Student: The target is an RNA polymerase sigma factor from a Planctomycetota bacterium.
Target sequence: MSDNDHRLMERIRDGGDDVQAAMVELVERFQNELVGFFYHLCWDQLVAEELVQDVFVNVFRSRARYQPTAKVRTFLYRIAHNLWIDHIRRRKHHLSLDAEMGERSLRLMDVLRAPGDGDPENANRDATVRTRIQDAVDALPEGQREVFVLANNHGMKYQEIGEVLGIPEGTVKSRMHNAVRCLRDDLQDLLES
Starting binder sequence: MSRRFMRRLILKLLDIAADEGDPDGEEIGRFVAFLAERDPEAYREALGDFDRERRERFRRRFR

Co-folded model of the target and the binder:
Amino acid sequence: MSDNDHRLMERIRDGGDDVQAAMVELVERFQNELVGFFYHLCWDQLVAEELVQDVFVNVFRSRARYQPTAKVRTFLYRIAHNLWIDHIRRRKHHLSLDAEMGERSLRLMDVLRAPGDGDPENANRDATVRTRIQDAVDALPEGQREVFVLANNHGMKYQEIGEVLGIPEGTVKSRMHNAVRCLRDDLQDLLES
Amino acid sequence: MSRRFMRRLILKLLDIAADEGDPDGEEIGRFVAFLAERDPEAYREALGDFDRERRERFRRRFR
């Protein structure tokens, strides 16, 4: 555990007048990687930022219960994981109430928000490839998807992923193996061209 | 921290501070005040969003 990160969380837990400044330091240090985590799960920058804001609100409100039993990063990602699970449960409940057609319409709005990179032919091809990759990752079972994103997005070691997700390291390894196999099979034609 | 991120964070904190009976309301209010001093424009924009959202909730309740 980094001495600076540990000291930062102690200031947040115990800090009196210093709590607000310490919270800003925590946000500035970790917000970008947490945005990346949620973005690779939902492909929506605004939703990802909203969930990161929820992480830091949760840290502030629960600061008295913080214990230095794990690295600060692991602590933050555990909160992020729990908020992601809550998010997808609420999304599933909403879709059940609205009928089965609403999910596709919401995805279409997200796609229309993503600007191209300039060249129309390259932008169209890139958007098609991006959609294929996004669909393949989204089709993974949730446990495989989160393991894949944590390992691939942040180079997080399997032991740390196990701590974040509350599962044995062996389960992390098997989920990663299965995720890579499924992605390779689903995207094989893009890799062969 | 971007202005948009700060604006949205302040908005979330305002929603919590406005919730009557929340045990953290006073501490959340001090956090908002701290952020407002750091980025007054983000705060003013968040207040505009907050007022707009409360008016929209009011209209939905009385439709």
The structures and binding effects discussed here are all computed, not measured, so none of them should be taken as an experimental result.
The first candidate is D24E + E27A + F31W, all on the binder's helix 2. In the baseline, Asp24 forms a salt bridge with the target's Arg61. Glu27 pairs with Arg63 and lies against Phe60, and Phe31 packs against Gln20, Met23 and Phe60. What happens?

Tutor: The modelled interaction gets stronger, so all three swaps are carried forward. Trp31 keeps Phe31's three partners, Ala27 still rests on Phe60, and Glu24 now pairs with Arg63. The backbone of the binder's Phe5 also gains a hydrogen bond to Gln53. A likely reason is that Trp offers a larger aromatic surface to this greasy patch, though the three swaps were not separated.

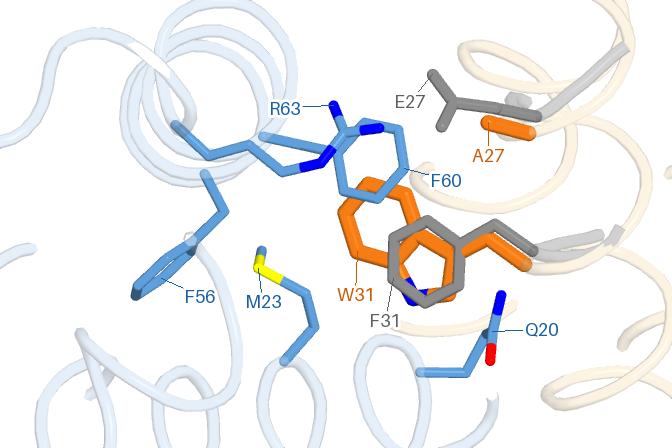
Close-up of F31W + E27A, old side chains gray and new ones orange, with the target's Gln20, Met23, Phe56, Phe60 and Arg63 in blue. Only one of the repeated predictions is pictured each time, with dashes for its possible hydrogen bonds; only those that persist from model to model count as bonds in the text.

Student: Next is R8Q + L9Q + R30L. On helix 1, Arg8 has a salt bridge with the target's Glu50 and Leu9 packs on Gln53. On helix 2, Arg30 only grazes Gln20.

Tutor: This candidate is predicted to destabilize the complex severely, and the baseline stands. Gln8 makes a hydrogen bond with Glu49 and Gln9 makes one with Gln53, while Leu30 touches no more than Arg30 did. Perhaps the new hydrogen bonds do not repay the lost charge pairing at 8 and the lost greasy surface at 9.

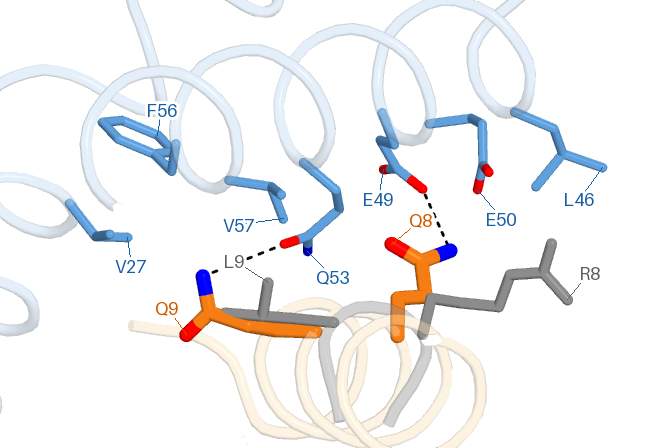
Close-up of R8Q + L9Q with the target's Val27, Leu46, Glu49, Glu50, Gln53, Phe56 and Val57.

Student: Then F5Y + L9W + I28V. Phe5, on helix 1, nestles among the target's Val27, Glu49, Val52 and Gln53, with its backbone bonded to Gln53. Leu9 touches Gln53, and Ile28 on helix 2 touches Phe60.

Tutor: The modelled interaction becomes far weaker, so the baseline is unchanged. Trp9 reaches further, to Phe56 and Val57, and Val28 stays on Phe60. Tyr5, however, keeps only Glu49 and Gln53, and the backbone hydrogen bond disappears. Tyr's polar hydroxyl may suit the greasy spot poorly, but the other two swaps could share the blame.

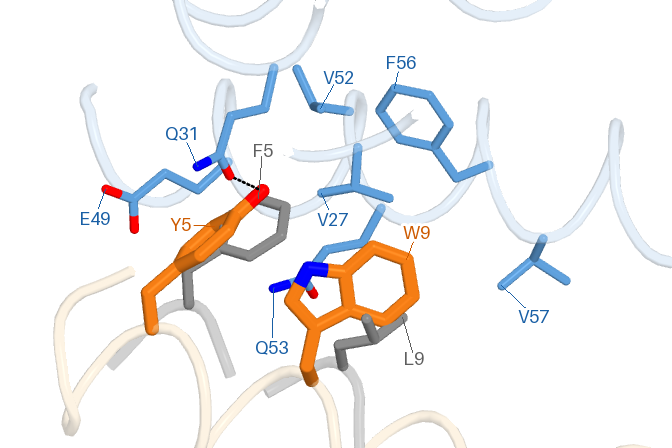
Close-up of F5Y + L9W with the target's Val27, Gln31, Glu49, Val52, Gln53, Phe56 and Val57.

Student: What about R4H + A27Y + W31Y? Arg4, on helix 1, pairs with the target's Glu49 and lies on Leu46. Ala27 sits on Phe60, and Trp31 covers Gln20, Met23 and Phe60.

Tutor: A large predicted loss, and the swaps are dropped. The model no longer places the binder reliably, so there are no new contacts to read. One plausible contributor is His4, which is usually mostly uncharged near neutral pH and so a weaker partner for Glu49 than Arg.

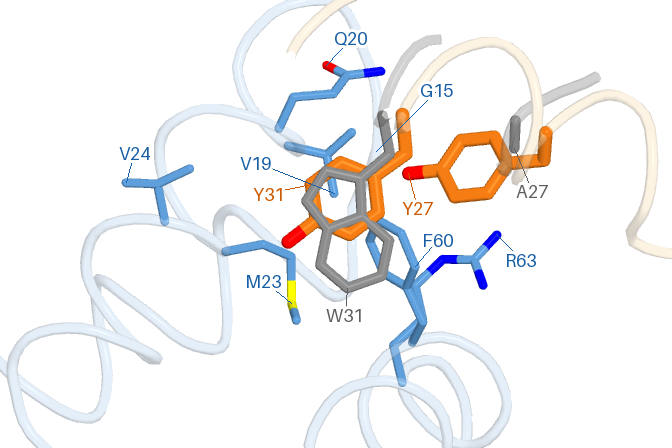
Close-up of W31Y + A27Y with the target's Gly15, Val19, Gln20, Met23, Val24, Phe60 and Arg63.

Student: Now M1L + K12H + F34M. Met1, in the N-terminal loop, packs on the target's Val27. Lys12, on helix 1, has salt bridges with Glu50 and Asp54 and also lies along Gln53 and Val57. Phe34, on helix 2, packs on Gln20, Ala21 and Val24.

Tutor: The complex is predicted to be strongly destabilized, and the baseline stays. Again the binder's placement is too uncertain to describe contacts. The swap of Lys12 looks costly on paper, since His carries less positive charge to offer two acidic residues, but nothing here isolates it.

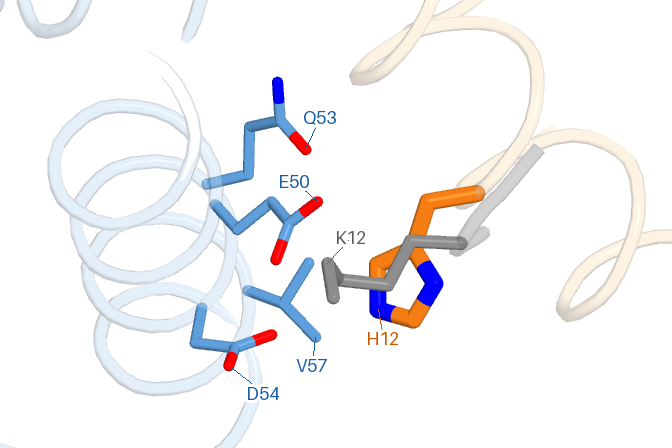
Close-up of K12H with the target's Glu50, Gln53, Asp54 and Val57.

Student: The next candidate is R4L + L13F + A27L. Arg4 still holds the target's Glu49 and Leu46, Leu13 on helix 1 just brushes Val57, and Ala27 rests on Phe60.

Tutor: Much weaker in the model, so nothing is kept. No dependable pose emerges for the new side chains. Leu4 cannot form a salt bridge with Glu49, which may be part of the cost.

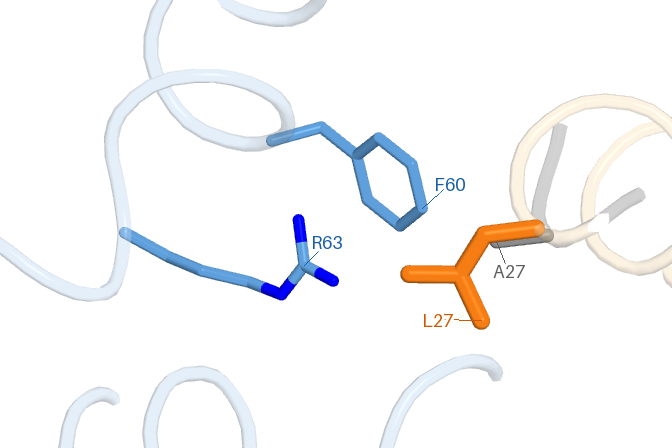
Close-up of A27L with the target's Phe60 and Arg63.

Student: Try M1F + F5W + R38E. Met1 touches the target's Val27, and Phe5 has its cluster of Val27, Glu49, Val52 and Gln53 plus the backbone bond. Arg38, on helix 2, packs on Val24 and pairs with Glu28.

Tutor: The modelled interaction weakens greatly, and the baseline is retained. The contacts cannot be read with any confidence. R38E reverses the charge facing the target's Glu28, so repulsion could replace attraction there, though the two aromatic swaps may matter as well.

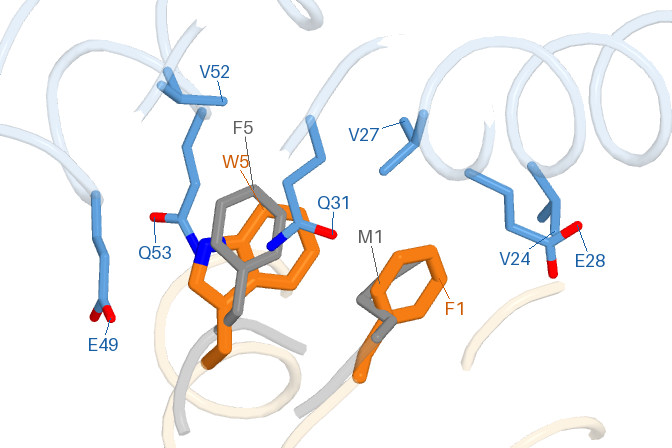
Close-up of F5W + M1F with the target's Val24, Val27, Glu28, Gln31, Glu49, Val52 and Gln53.

Student: And F5E + L9A + E24I? Phe5 and Leu9 have the same partners as before, and Glu24 on helix 2 pairs with the target's Arg63.

Tutor: This one is predicted to destabilize the complex by a wide margin and is not carried forward. The model settles on no trustworthy arrangement. Glu5 would put a negative charge beside valines and the target's own Glu49, an unfavorable setting.

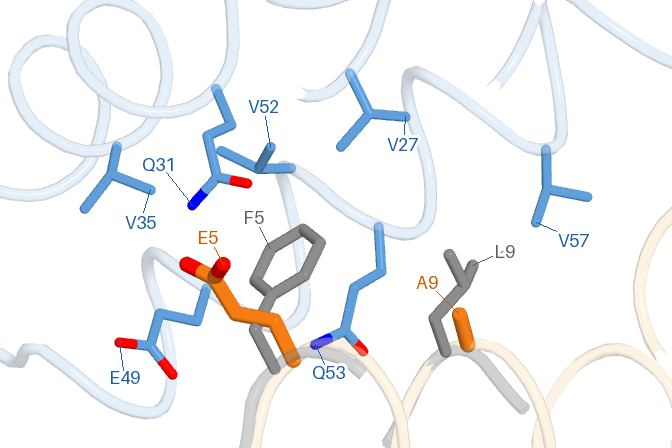
Close-up of F5E + L9A, laid onto the earlier design's pose, with the target's Val27, Gln31, Val35, Glu49, Val52, Gln53 and Val57.

Student: Consider R4I + F34Y + R38I. Arg4 pairs with the target's Glu49, Phe34 packs on Gln20, Ala21 and Val24, and Arg38 pairs with Glu28 while touching Val24.

Tutor: The modelled interaction gets weaker, a clear loss but not among the largest, and the baseline holds. Tyr34 keeps all three of Phe34's partners. Ile4 has no lasting contact, and Ile38 keeps Val24 but not the salt bridge. Losing two positive charges that face acidic residues probably hurts.

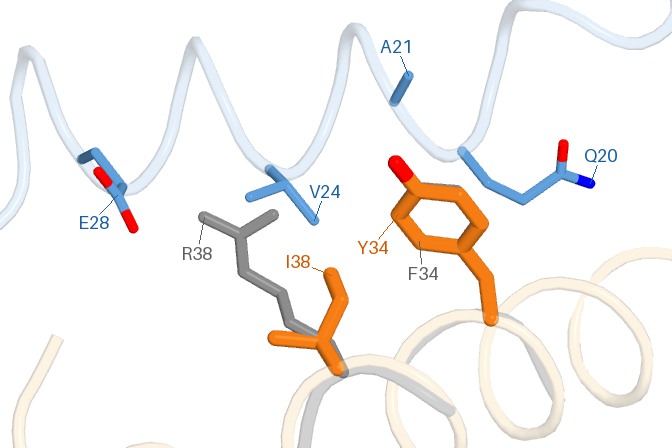
Close-up of F34Y + R38I with the target's Gln20, Ala21, Val24 and Glu28.

Student: Then F5T + L9H + A27I, where Phe5 has its usual cluster, Leu9 touches the target's Gln53 and Ala27 touches Phe60.

Tutor: Another steep predicted loss, and the swaps are discarded. The pose is too unsure to give contacts. Thr5 is small and partly polar, so it would likely fill far less of the greasy site than Phe.

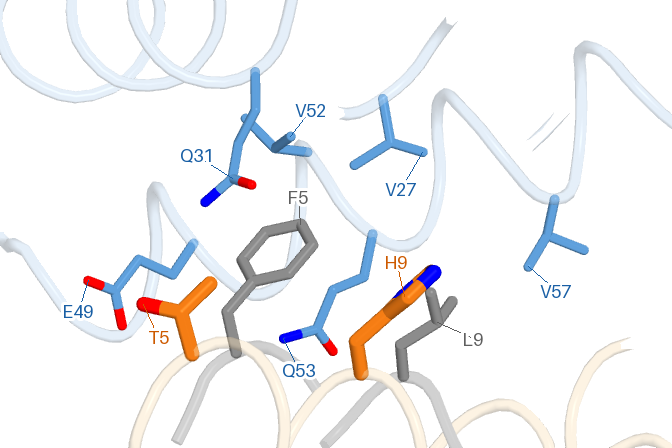
Close-up of F5T + L9H with the target's Val27, Gln31, Glu49, Val52, Gln53 and Val57.

Student: Next, R8G + I10M + D22E. Arg8 pairs with the target's Glu50, Ile10 on helix 1 has no steady contact, and Asp22 in the loop pairs with Arg61.

Tutor: This candidate is predicted to stabilize the complex, and it becomes the baseline. Gly8 barely meets Gln53, and neither Met10 nor Glu22 holds a steady contact. Meanwhile, the binder's Glu20 picks up a salt bridge with Arg61, Ile16 packs on Arg61, and Lys12 packs on Glu50, with which it was already paired. The charge pairing seems to be taken over by neighbors, which may be why losing Arg8 and Asp22 is tolerated.

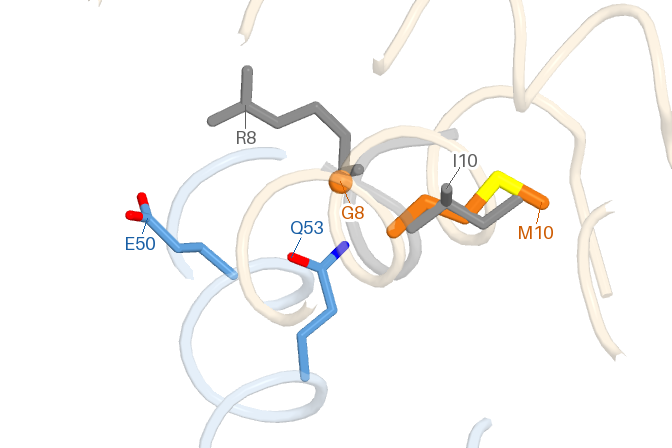
Close-up of R8G + I10M with the target's Glu50 and Gln53.

Student: On that baseline, F5I + E24R + L35F. Phe5 now also reaches the target's Gln31, Glu24 pairs with Arg61, and Leu35 on helix 2 skims Val24.

Tutor: The modelled interaction is far weaker, so the baseline remains. Phe35 does pack on Val24, but Ile5 loses Val27, Gln53 and the backbone bond, and Arg24 finds no steady partner. Arg24 faces a positively charged stretch of the target, so like charges probably repel.

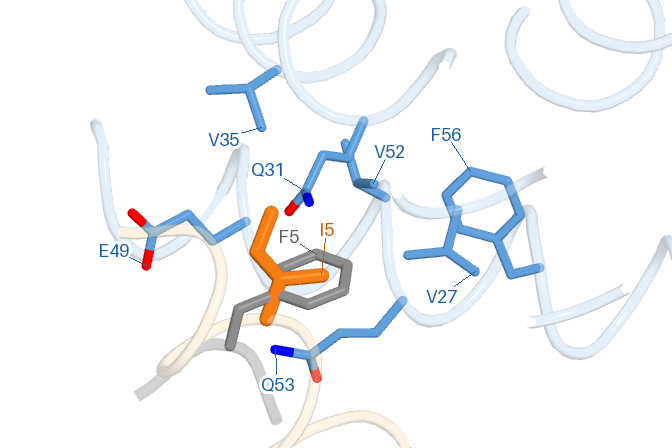
Close-up of F5I with the target's Val27, Gln31, Val35, Glu49, Val52, Gln53 and Phe56.

Student: Here is A33F + F50Q + R52P. Ala33 is on helix 2, Phe50 in a loop and Arg52 on helix 4, and none steadily touches the target.

Tutor: The complex is predicted to be more stable, and all three swaps join the baseline. None of the new residues touches the target either, so the contacts do not explain the gain.

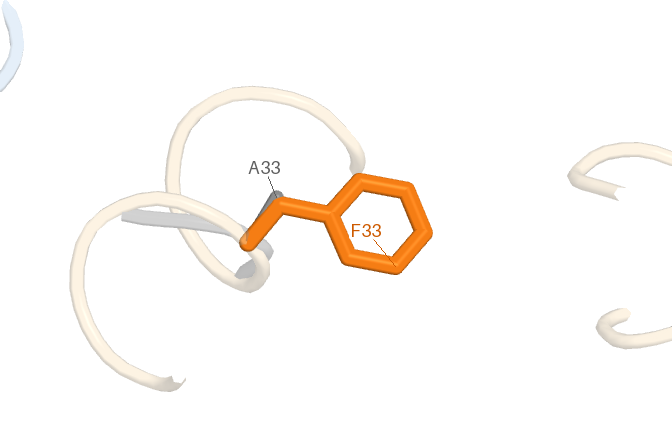
Close-up of A33F, with no target residue near enough to be drawn.

Student: What of F5L + G8N + F34N? Phe5 has its full cluster, Gly8 barely meets the target's Gln53, and Phe34 packs on Gln20, Ala21 and Val24.

Tutor: A large predicted weakening, and the baseline stays. Leu5 keeps only Glu49 and Val52, without the backbone bond. Asn8 still barely meets Gln53, and Asn34 keeps only Gln20. Smaller side chains, one of them polar, probably cover less of the greasy surface.

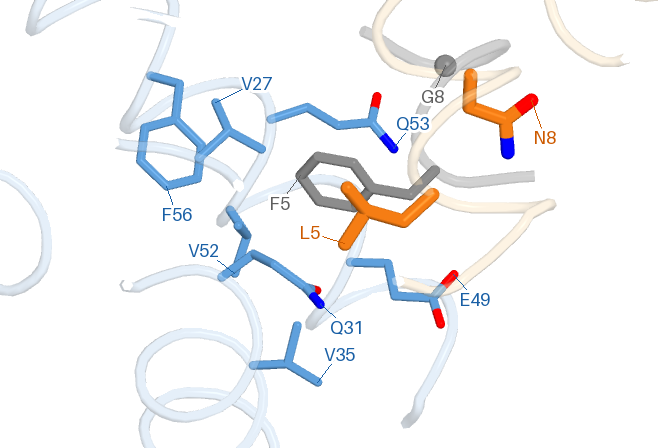
Close-up of F5L + G8N with the target's Val27, Gln31, Val35, Glu49, Val52, Gln53 and Phe56.

Student: And F5H + E20Q + W31T? Phe5 is as before, Glu20 in the loop pairs with the target's Arg61, and Trp31 packs on Gln20, Met23, Phe56 and Phe60.

Tutor: The complex is predicted to be heavily destabilized, so the baseline is kept. No reliable pose remains to inspect. Thr31 has no aromatic ring to set against the two phenylalanines, and Gln20 has no charge for Arg61; either could contribute.

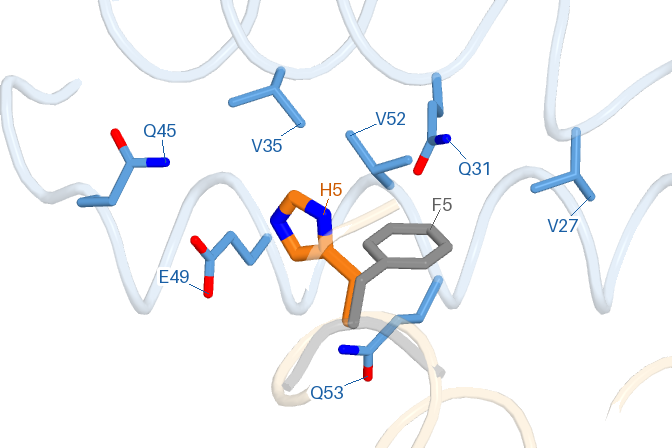
Close-up of F5H with the target's Val27, Gln31, Val35, Gln45, Glu49, Val52 and Gln53.

Student: So which design comes out best overall?

Tutor: The baseline holding the swaps from the first candidate, from R8G + I10M + D22E and from A33F + F50Q + R52P. Its modelled interaction is much stronger than the starting design's.
Final binder sequence: MSRRFMRGLMLKLLDIAADEGEPEGEAIGRWVFFLAERDPEAYREALGDQDPERRERFRRRFR

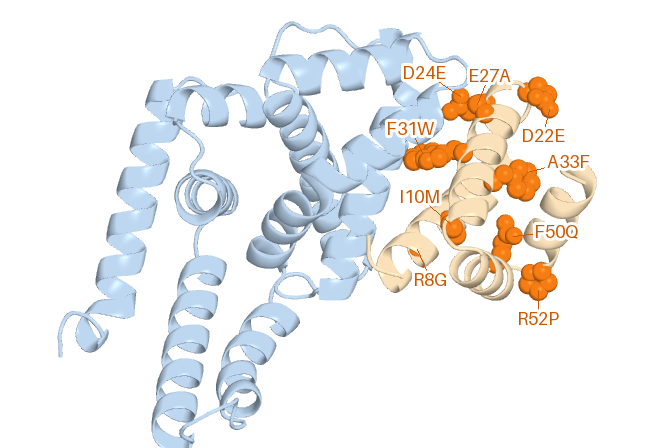
The whole final complex, target pale blue and binder pale orange, with side chains that differ from the start shown as orange spheres.

Student: What does this target want from a binder?

Tutor: The predictions favor a greasy core with charges around it. At position 5 they favor Phe, set among the target's Val27, Val52 and Gln53: Tyr, Trp, Leu, Ile, Thr, His and Glu all appear in losing candidates, though always beside other swaps. Trp at 31 suits the patch around Met23 and Phe60, and Phe at 34 suits Ala21 and Val24. Ala at 27 sits in the best design, while Tyr, Leu and Ile there came with losses.

Around that core, the predictions favor positive charge at 4 and 12, facing the target's Glu49, Glu50 and Asp54, and negative charge at 20 and 24, facing Arg61. Arg8 appears dispensable when Lys12 covers Glu50. What to avoid is polar or undersized residues in the core, and lost or reversed charges at the rim. Since swaps were always tested in groups, each of these lessons is a lean rather than a proof, and the gain from A33F + F50Q + R52P shows that contacts do not account for everything.